Client: What is the target, and what is the starting design?

Consultant: The target is a bacterial thioredoxin, a small protein that uses a pair of cysteines to reduce disulfide bonds in other proteins. The binder is a nanobody, numbered here straight along its chain. Complexes and binding effects alike are computed predictions; none of them has been measured.
Target sequence: MSVPHLTTADYEQKVGDYKKVDKWTFKGERPCLVDFYTTWCVYCKNLNPILDDLKKEFAGKVDFYKVDLDKEPKLEEAYNIRTVPTLLLCRADGSYKQMLGTVSKLELKKIIEKELL
Starting binder sequence: QVQLQESGGGLVQAGGSLRLSCAASGSISSDSVMGWYRQAPGKQRELVAVINSGAHGYADSVKGRFTISRDNAKNTVYLQMDSLRPEDTAVYYCNALVPSYPSRRYWGQGTQVTVSS

Here is the predicted structure of the unmutated complex.
Amino acid sequence: MSVPHLTTADYEQKVGDYKKVDKWTFKGERPCLVDFYTTWCVYCKNLNPILDDLKKEFAGKVDFYKVDLDKEPKLEEAYNIRTVPTLLLCRADGSYKQMLGTVSKLELKKIIEKELL
Amino acid sequence: QVQLQESGGGLVQAGGSLRLSCAASGSISSDSVMGWYRQAPGKQRELVAVINSGAHGYADSVKGRFTISRDNAKNTVYLQMDSLRPEDTAVYYCNALVPSYPSRRYWGQGTQVTVSS
């Protein structure tokens, strides 16, 4: 199953209030990874199969989402996204980490295990 | 690093034409993805047109009326806007997606286009 896409409204329901990034309350039942991307981005396309694989491998432990910045500019602005792909690693305790999405599957798997589990 | 400067905006009668220019400075290459976005009052920013080295794309609302083109020697992208309508009134922003690792997004400051009925 491919990684589901979120609108800004979906993001507010499933992840958290993007308008309060300094005072953030995580809304998810479990840790999640959000991929911020654009359609015309070659490195974003290269990440897609990696995220599809990891979604399967972490099923029930980590939720995976994608956000198209060309359709969701409020999220781009709120997180000051300047590069794509950019990943947001949201922990269950309400903290999060933003990182560059140009990583190998093996490296990203290790990061997910370290930062989210 | 990359600076984008739009020009060519202004006031025009419905049915008229304008040509926007976006001059890029810094580390721009022919394999960068460049485009035009617009934001009308009270609306989200939307993609209007995009071009890379081999292809271009348009929003449905502007197909047949707007033409994107690129002069790599001048590092400049153009938007020829014909058959303008009041609904085209917006601030128009130039964008560049530079294929560094990861790809980096750059925005111009915008140029106002106003189409009077």
């Amino acid at each position: 199953m491919s990684v589901p896409h979120l609108t800004t409204a979906d993001y507010e329901q499933k992840v958290g209030d993007y308008k309060k990034v300094d005072k953030w309350t995580f809304k998810g039942e479990r840790p999640c990874l959000v991929d911020f991307y654009t359609t015309w981005c070659v490195y974003c396309k290269n990440l897609n199969p990696i995220l599809d694989d990891l979604k399967k491998e972490f099923a029930g432990k980590v939720d995976f989402y994608k956000v198209d910045l060309d359709k969701e500019p409020k999220l781009e602005e709120a997180y000051n996204i300047r590069t794509v792909p950019t990943l947001l690693l949201c922990r269950a305790d309400g903290s999060y980490k933003q990182m560059l999405g140009t990583v190998s599957k093996l490296e990203l798997k290790k990061i997910i295990e370290k930062e989210l589990l | 690093q990359v600076q984008l400067q739009e020009s060519g905006g202004g006031l025009v009668q419905a049915g008229g034409s304008l040509r926007l220019s976006c001059a890029a400075s810094g580390s721009i290459s022919s394999d960068s993805v460049m485009g035009w976005y617009r934001q009308a009052p009270g609306k989200q920013r939307e993609l209007v047109a995009v071009i890379n080295s081999g292809a271009h794309g348009y929003a449905d609302s502007v197909k047949g009326r707007f033409t994107i083109s690129r002069d790599n020697a001048k590092n400049t992208v153009y938007l020829q806007m014909d058959s303008l309508r009041p609904e085209d009134t917006a601030v128009y922003y130039c964008n560049a997606l530079v294929p560094s690792y990861p790809s980096r997004r750059y925005w111009g400051q915008g140029t106002q286009v106003t189409v009077s009925s």

Client: How does the starting design sit on the target?

Consultant: In the model, three parts of the nanobody share the work. Binder Val33 in CDR1, with Val50 and Asn52 in CDR2, rests on target Trp40. The framework residues Tyr37, Gln44 and Arg45 reach target Asp70, Lys71, Pro73 and Glu76. CDR3 covers the rest: Leu97 lies on target Cys41, Tyr101 on Tyr43 and Thr102, and Pro102 on Thr83, Leu100 and Thr102. Binder Ser103 pairs backbone to backbone with target Val84. Arg104 touches Thr83, while Arg105 forms salt bridges with Asp70 and Glu76 and pairs through its backbone with Arg82.

Client: The first step is S103A, in CDR3. What does removing that hydroxyl do?

Consultant: S103A is predicted to be damaging, so the starting design remains the working design. Ser103 pairs with target Val84 through its backbone, which alanine could in principle also do. With Ala103, however, the model gives no reliable placement of the binder, and the known contacts don't explain the loss.

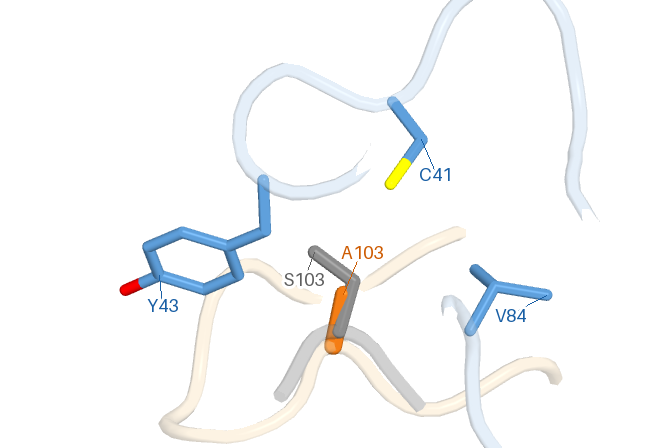
S103A in close-up, with the old side chain in gray, the new one in orange and target Cys41, Tyr43 and Val84 in blue. The close-ups each come from a single predicted structure, whose polar contacts are dashed; the text follows the consensus of the predictions, so the two can differ.

Client: The next step makes three CDR3 changes to the working design: L97V, Y101L and S103N. How does the set fare?

Consultant: It is far less likely to bind, by the model, and none of the three is kept. Before the changes, Leu97 covers target Cys41, Tyr101 lies against Tyr43 and Thr102, and Ser103 pairs with Val84. Afterwards no trustworthy pose remains. Less nonpolar and aromatic surface may contribute, but the set can't show which change matters most.

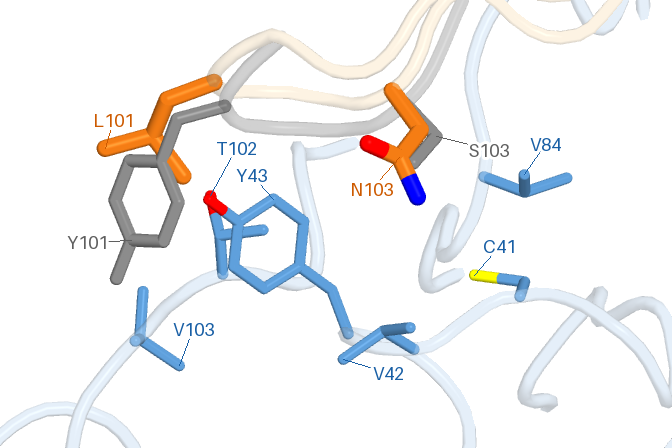
S103N and Y101L in close-up, near target Tyr43, Val84 and Thr102.

Client: Now another CDR3 set: S100I, S103W and R104N. Is it better or worse than the working design?

Consultant: Worse: the model predicts a plain loss, and the working design stands. Ser100 makes only slight contact with target Tyr43, Ser103 pairs with Val84, and Arg104 lies on Thr83. The new complex can't be placed with confidence. Bulky Ile100 and Trp103 may crowd the loop, though the three effects can't be separated.

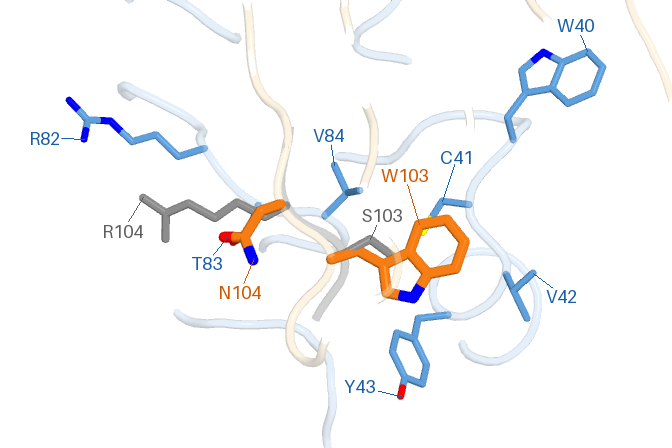
S103W and R104N in close-up, near target Tyr43, Arg82, Thr83 and Val84.

Client: Moving to CDR2, what about N52H?

Consultant: N52H is predicted to be tolerated, with no real difference, and it isn't carried forward. Both Asn52 and His52 rest on target Trp40. Probably either flat, polar side chain can lie against that large aromatic ring.

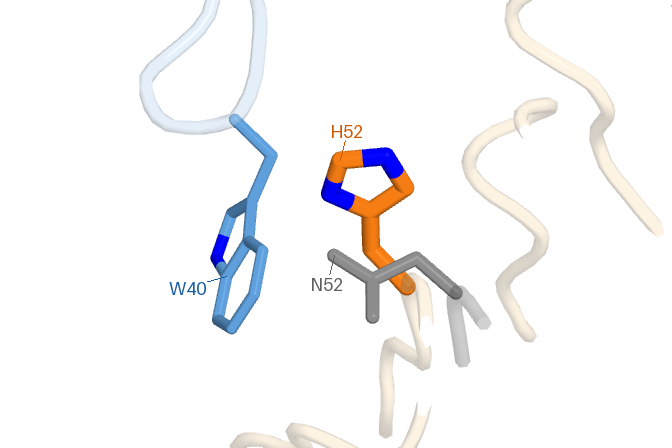
N52H in close-up, beside target Trp40.

Client: V33I, in CDR1, adds a single carbon. Does the working design gain from it?

Consultant: No, the predicted effect is a loss, and Val33 stays. Val33 sits against target Trp40, whereas the Ile33 version has no dependable pose to read. Since both side chains are nonpolar, size is the likelier problem: the extra carbon may not fit.

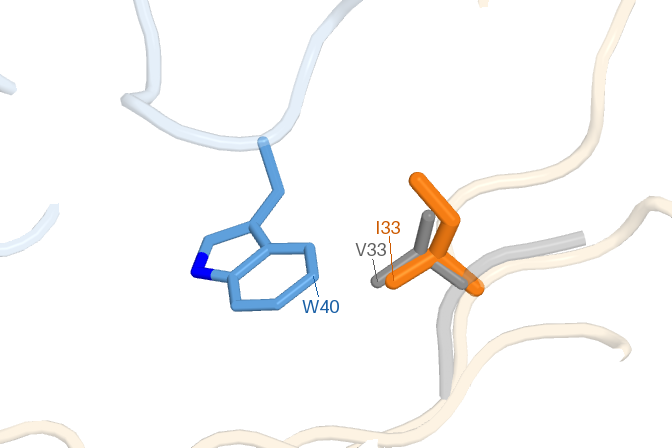
V33I in close-up, beside target Trp40.

Client: L97I, in CDR3, swaps one nonpolar side chain for another of equal size. What happens?

Consultant: The change is predicted to be damaging, and Leu97 is retained. Leu97 covers target Cys41; with Ile97 the model loses its confident placement. Size and greasiness are nearly unchanged, so the different branching of isoleucine may be what fits poorly.

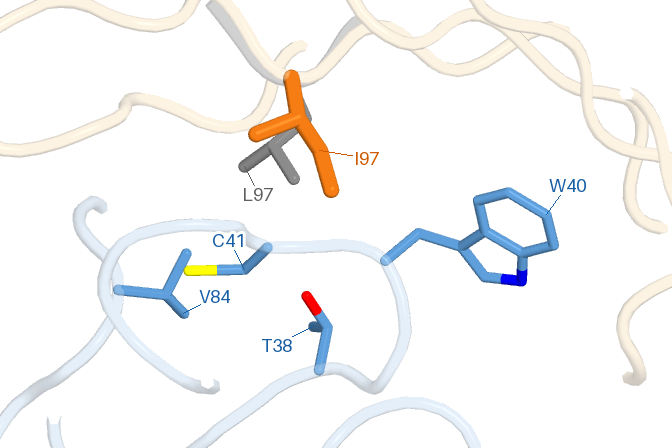
L97I in close-up, near target Thr38, Trp40, Cys41 and Val84.

Client: The next step combines Y101H, P102G and S103A, all in CDR3. How does this trio compare?

Consultant: It is predicted to be advantageous, and all three changes enter the working design. His101 now only grazes target Thr83 and Leu100, and Gly102 makes light contact with Tyr43, Thr83, Val84 and Thr102. Ala103 keeps the backbone pairing with Val84 and also rests on Tyr43. Two contacts disappear: Val33 with Trp40, and Arg104 with Thr83.

The gain thus comes with less side-chain contact in places, perhaps because smaller residues let the loop settle closer. S103A alone is a predicted loss in the starting design, so it can't take the credit by itself; the trio doesn't reveal how the benefit is shared.

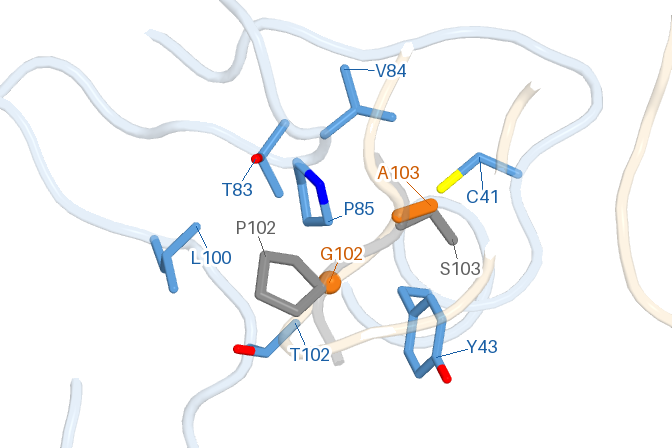
P102G and S103A in close-up, near target Tyr43, Thr83, Val84, Leu100 and Thr102.

Client: On this new working design, R104Y puts an aromatic ring in CDR3. Does it help?

Consultant: R104Y is less likely to bind, by the model, and Arg104 stays. Arg104 makes only light contact with target Arg82 and Thr83, while Tyr104 settles more fully on Thr83. The contacts therefore don't explain the loss.

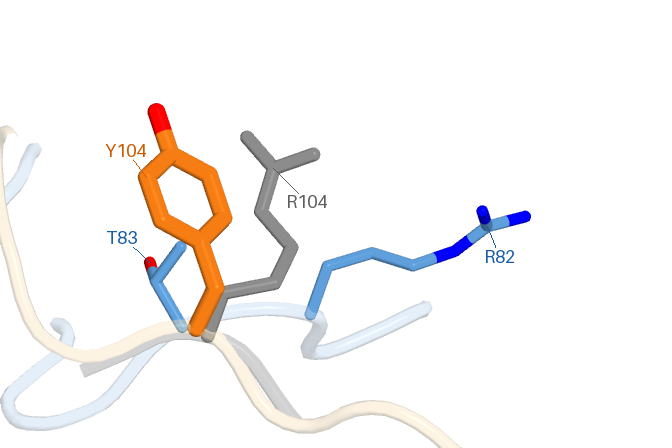
R104Y in close-up, near target Arg82 and Thr83.

Client: G102N gives the new glycine a polar side chain. What is the verdict?

Consultant: A predicted loss, so Gly102 remains. Asn102 still makes only light contacts, now with target Thr83, Val84 and Leu100. Elsewhere Arg105 gains contact with Val84, but Leu97 loses its contact with Cys41. A side chain here may push the loop out of place.

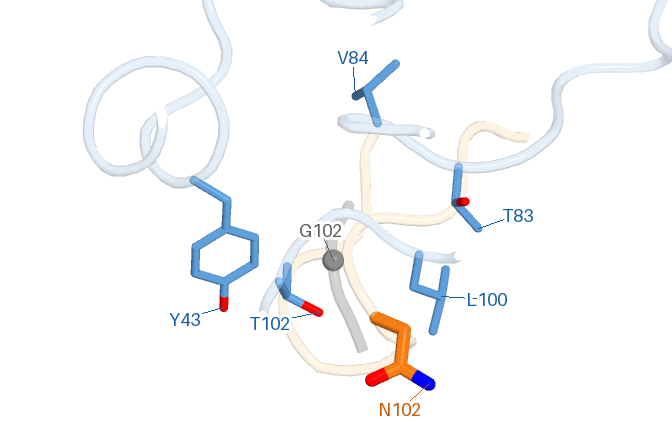
G102N in close-up, near target Tyr43, Thr83, Val84, Leu100 and Thr102.

Client: H56T, in CDR2, replaces a ring with a small polar side chain. Does the working design notice?

Consultant: Hardly; the model rates the two about equal, and His56 is kept. Both His56 and Thr56 merely brush target Trp40, so there is probably little contact here to lose.

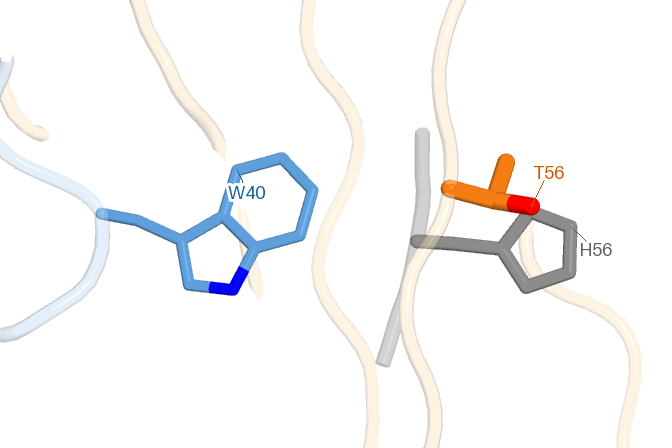
H56T in close-up, beside target Trp40.

Client: Nearby in CDR2, A55E adds a negative charge. What does that do?

Consultant: A55E is predicted to be neutral and isn't adopted. Ala55 and Glu55 both lie against target Trp40. Binder Pro99 gains contact with Tyr43, while Gln44 loses contact with Lys74. The larger, charged side chain seems to be accommodated without adding anything.

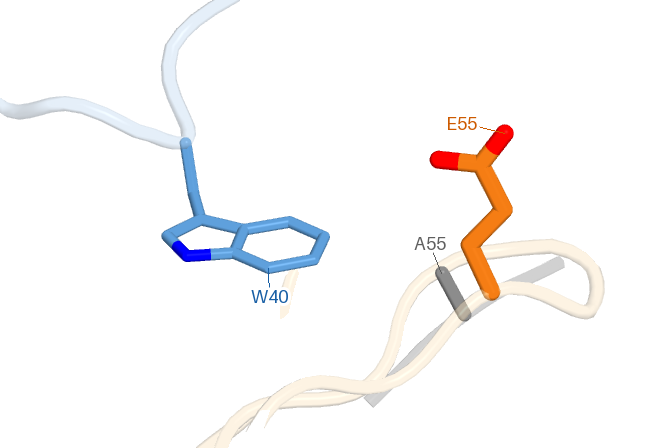
A55E in close-up, beside target Trp40.

Client: R105L, in CDR3, trades a positive charge for a nonpolar side chain. How does it do?

Consultant: The model predicts a large loss, and Arg105 stays. Arg105 forms salt bridges with target Asp70 and Glu76, and its backbone pairs with Arg82. Leu105 leaves no pose worth trusting. Leucine can't answer those two negative charges, which is the likely reason.

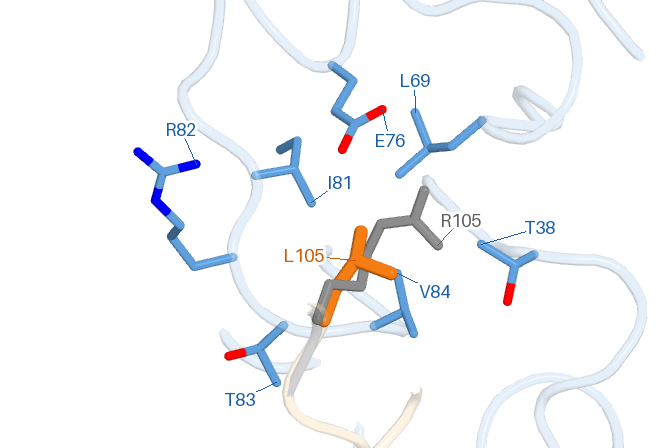
R105L in close-up, near target Glu76, Arg82, Thr83 and Val84.

Client: Another trio follows: H56Y in CDR2, with L97Y and S100G in CDR3. Better or worse?

Consultant: Far worse, by prediction, and the working design is unchanged. His56 brushes target Trp40, Leu97 covers Cys41, and Ser100 touches Tyr43 lightly; after the changes, no binding pose is clear. A bulky ring at position 97 may be too large for its site, but the combination leaves the cause open.

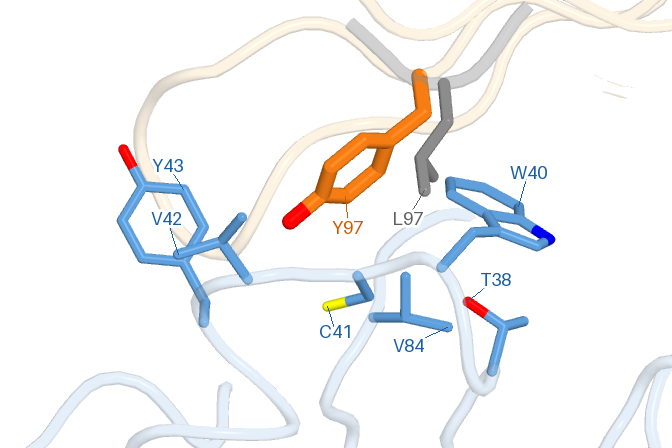
L97Y in close-up, near target Thr38, Trp40, Cys41, Tyr43 and Val84.

Client: R104K keeps the positive charge in CDR3. Is that enough to hold the working design's level?

Consultant: Yes, R104K is predicted to be tolerated, though without a gain, so Arg104 is kept. Both side chains make light contact with target Arg82 and Thr83, and Gln44 loses its contact with Lys74. Lysine is also long, flexible and positively charged, which probably explains the similar result.

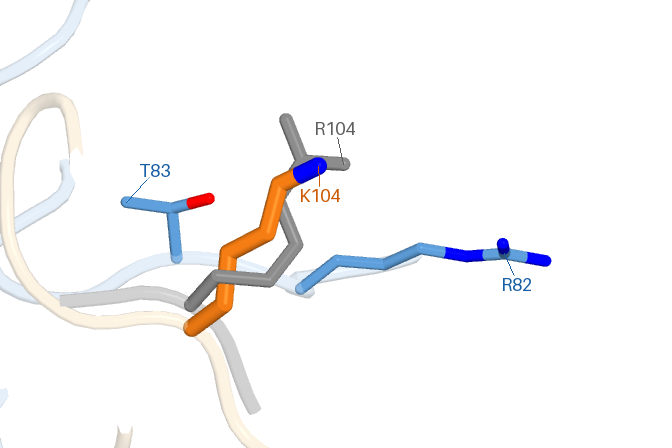
R104K in close-up, near target Arg82 and Thr83.

Client: L97E puts a negative charge where CDR3 has a nonpolar side chain. What does the model say?

Consultant: L97E brings a predicted gain and joins the working design. Leu97 covers target Cys41; Glu97 instead turns to Thr38, resting on it and hydrogen-bonding to it. Val33 regains Trp40, Leu47 reaches Asp70, and Pro99 meets Tyr43, although Arg105 loses its salt bridge with Asp70. The polar partner at Thr38 likely favors glutamate over a purely nonpolar side chain.

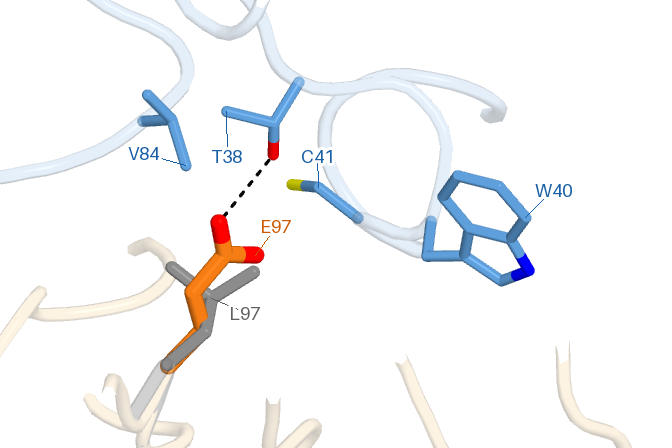
L97E in close-up, near target Thr38, Trp40, Cys41 and Val84.

Client: The next step makes N52D in CDR2, and E97L and A103S in CDR3, the last two restoring earlier residues. Where does that lead?

Consultant: To a predicted loss, so none of the three is carried forward. Asp52 lies more fully on target Trp40 than Asn52 did, and Ser103 adds a side-chain hydrogen bond to the backbone of Val84. Leu97, however, gives up Thr38 for Cys41 and Val84. Arg105 recovers its salt bridge with Asp70, while the contacts of Val33, Leu47 and Pro99 with Trp40, Asp70 and Tyr43 go. Losing Glu97 may well matter, in keeping with the previous step, but the set doesn't isolate it.

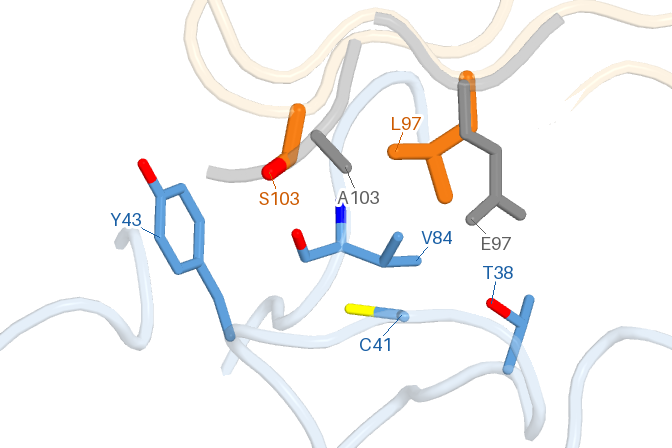
A103S and E97L in close-up, near target Thr38, Cys41, Tyr43 and Val84.

Client: S100G now appears alone, in CDR3. Does removing this side chain change the prediction?

Consultant: It does: S100G is more likely to bind, by the model, and is carried forward. Ser100 only grazes target Tyr43, whereas the backbone of Gly100 hydrogen-bonds to it. Arg105 also regains its salt bridge with Asp70, and Leu47 loses contact with that residue. Glycine's flexibility may let the backbone come within reach.

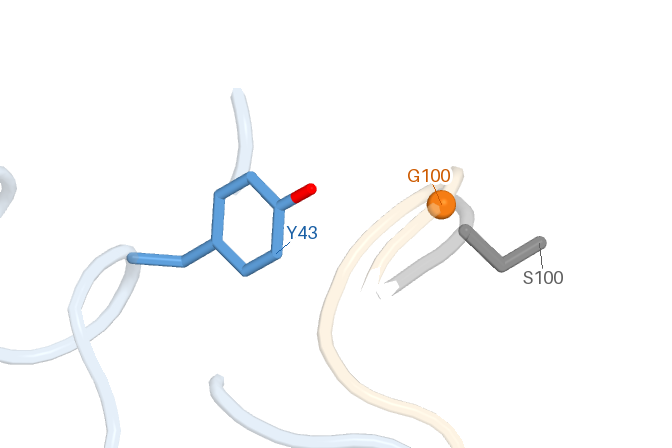
S100G in close-up, beside target Tyr43.

Client: R105N keeps a polar side chain in CDR3 but drops the charge. How does the working design take it?

Consultant: Badly: the change is predicted to be severely damaging, and Arg105 stays. Arg105 holds salt bridges with target Asp70 and Glu76, pairs with Arg82 through its backbone and rests on Val84. The Asn105 version has no confidently predicted pose. Asparagine is shorter and uncharged, so it probably can't replace the salt bridges.

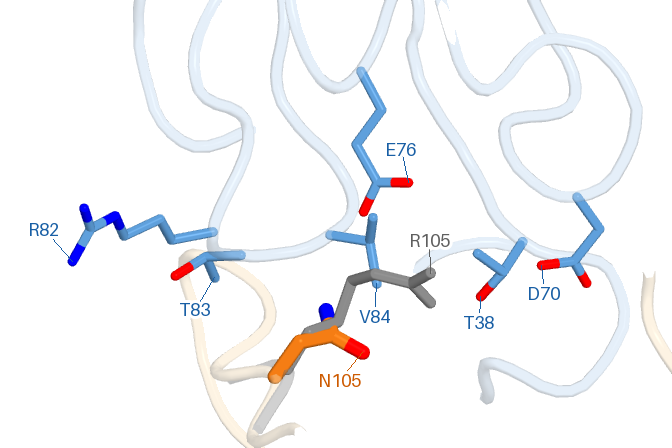
R105N in close-up, laid onto the earlier design's pose, near target Asp70, Glu76, Arg82 and Val84.

Client: Which design is best overall, and how does it differ from the start?

Consultant: The best is the working design that includes S100G. It carries L97E, S100G, Y101H, P102G and S103A, and it is predicted to bind far better than the starting design, with moderate confidence in the modelled interface.
Final binder sequence: QVQLQESGGGLVQAGGSLRLSCAASGSISSDSVMGWYRQAPGKQRELVAVINSGAHGYADSVKGRFTISRDNAKNTVYLQMDSLRPEDTAVYYCNAEVPGHGARRYWGQGTQVTVSS

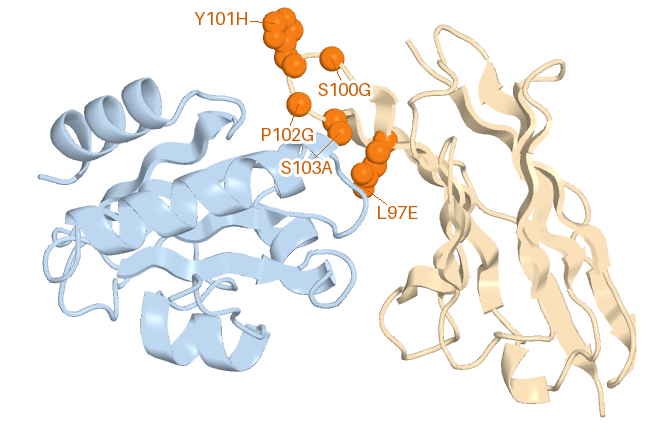
The whole final complex, with the target in pale blue, the binder in pale orange and the side chains that differ from the start as orange spheres.

Client: What does this target want from a binder?

Consultant: Above all, the predictions favor a positive charge at binder position 105, facing target Asp70 and Glu76. Both uncharged replacements, leucine and asparagine, bring large predicted losses.

At position 97, they favor glutamate, which reaches Thr38. Leucine is workable but weaker by prediction, isoleucine is worse than leucine, and valine and tyrosine appear only in losing sets.

Around target Tyr43 and Val84, the predictions favor a slim loop. Glycine at 100 helps in the late working design, and glycine at 102 is preferred to asparagine. His101, Gly102 and Ala103 arrive together, so their separate merits stay uncertain, and alanine at 103 does poorly alone in the starting design. Bulk at 100 or 103 is best avoided, though that evidence comes from one mixed set.

At position 104, a long, positively charged side chain is favored: lysine matches arginine, while tyrosine does worse. Arg104 sits close to the like charge of target Arg82, so the reason remains unclear.

Against target Trp40, a compact valine at 33 is preferred to isoleucine. Positions 52, 55 and 56 are more forgiving, since histidine, glutamate and threonine there, respectively, change little. They look like poor places to seek large predicted gains.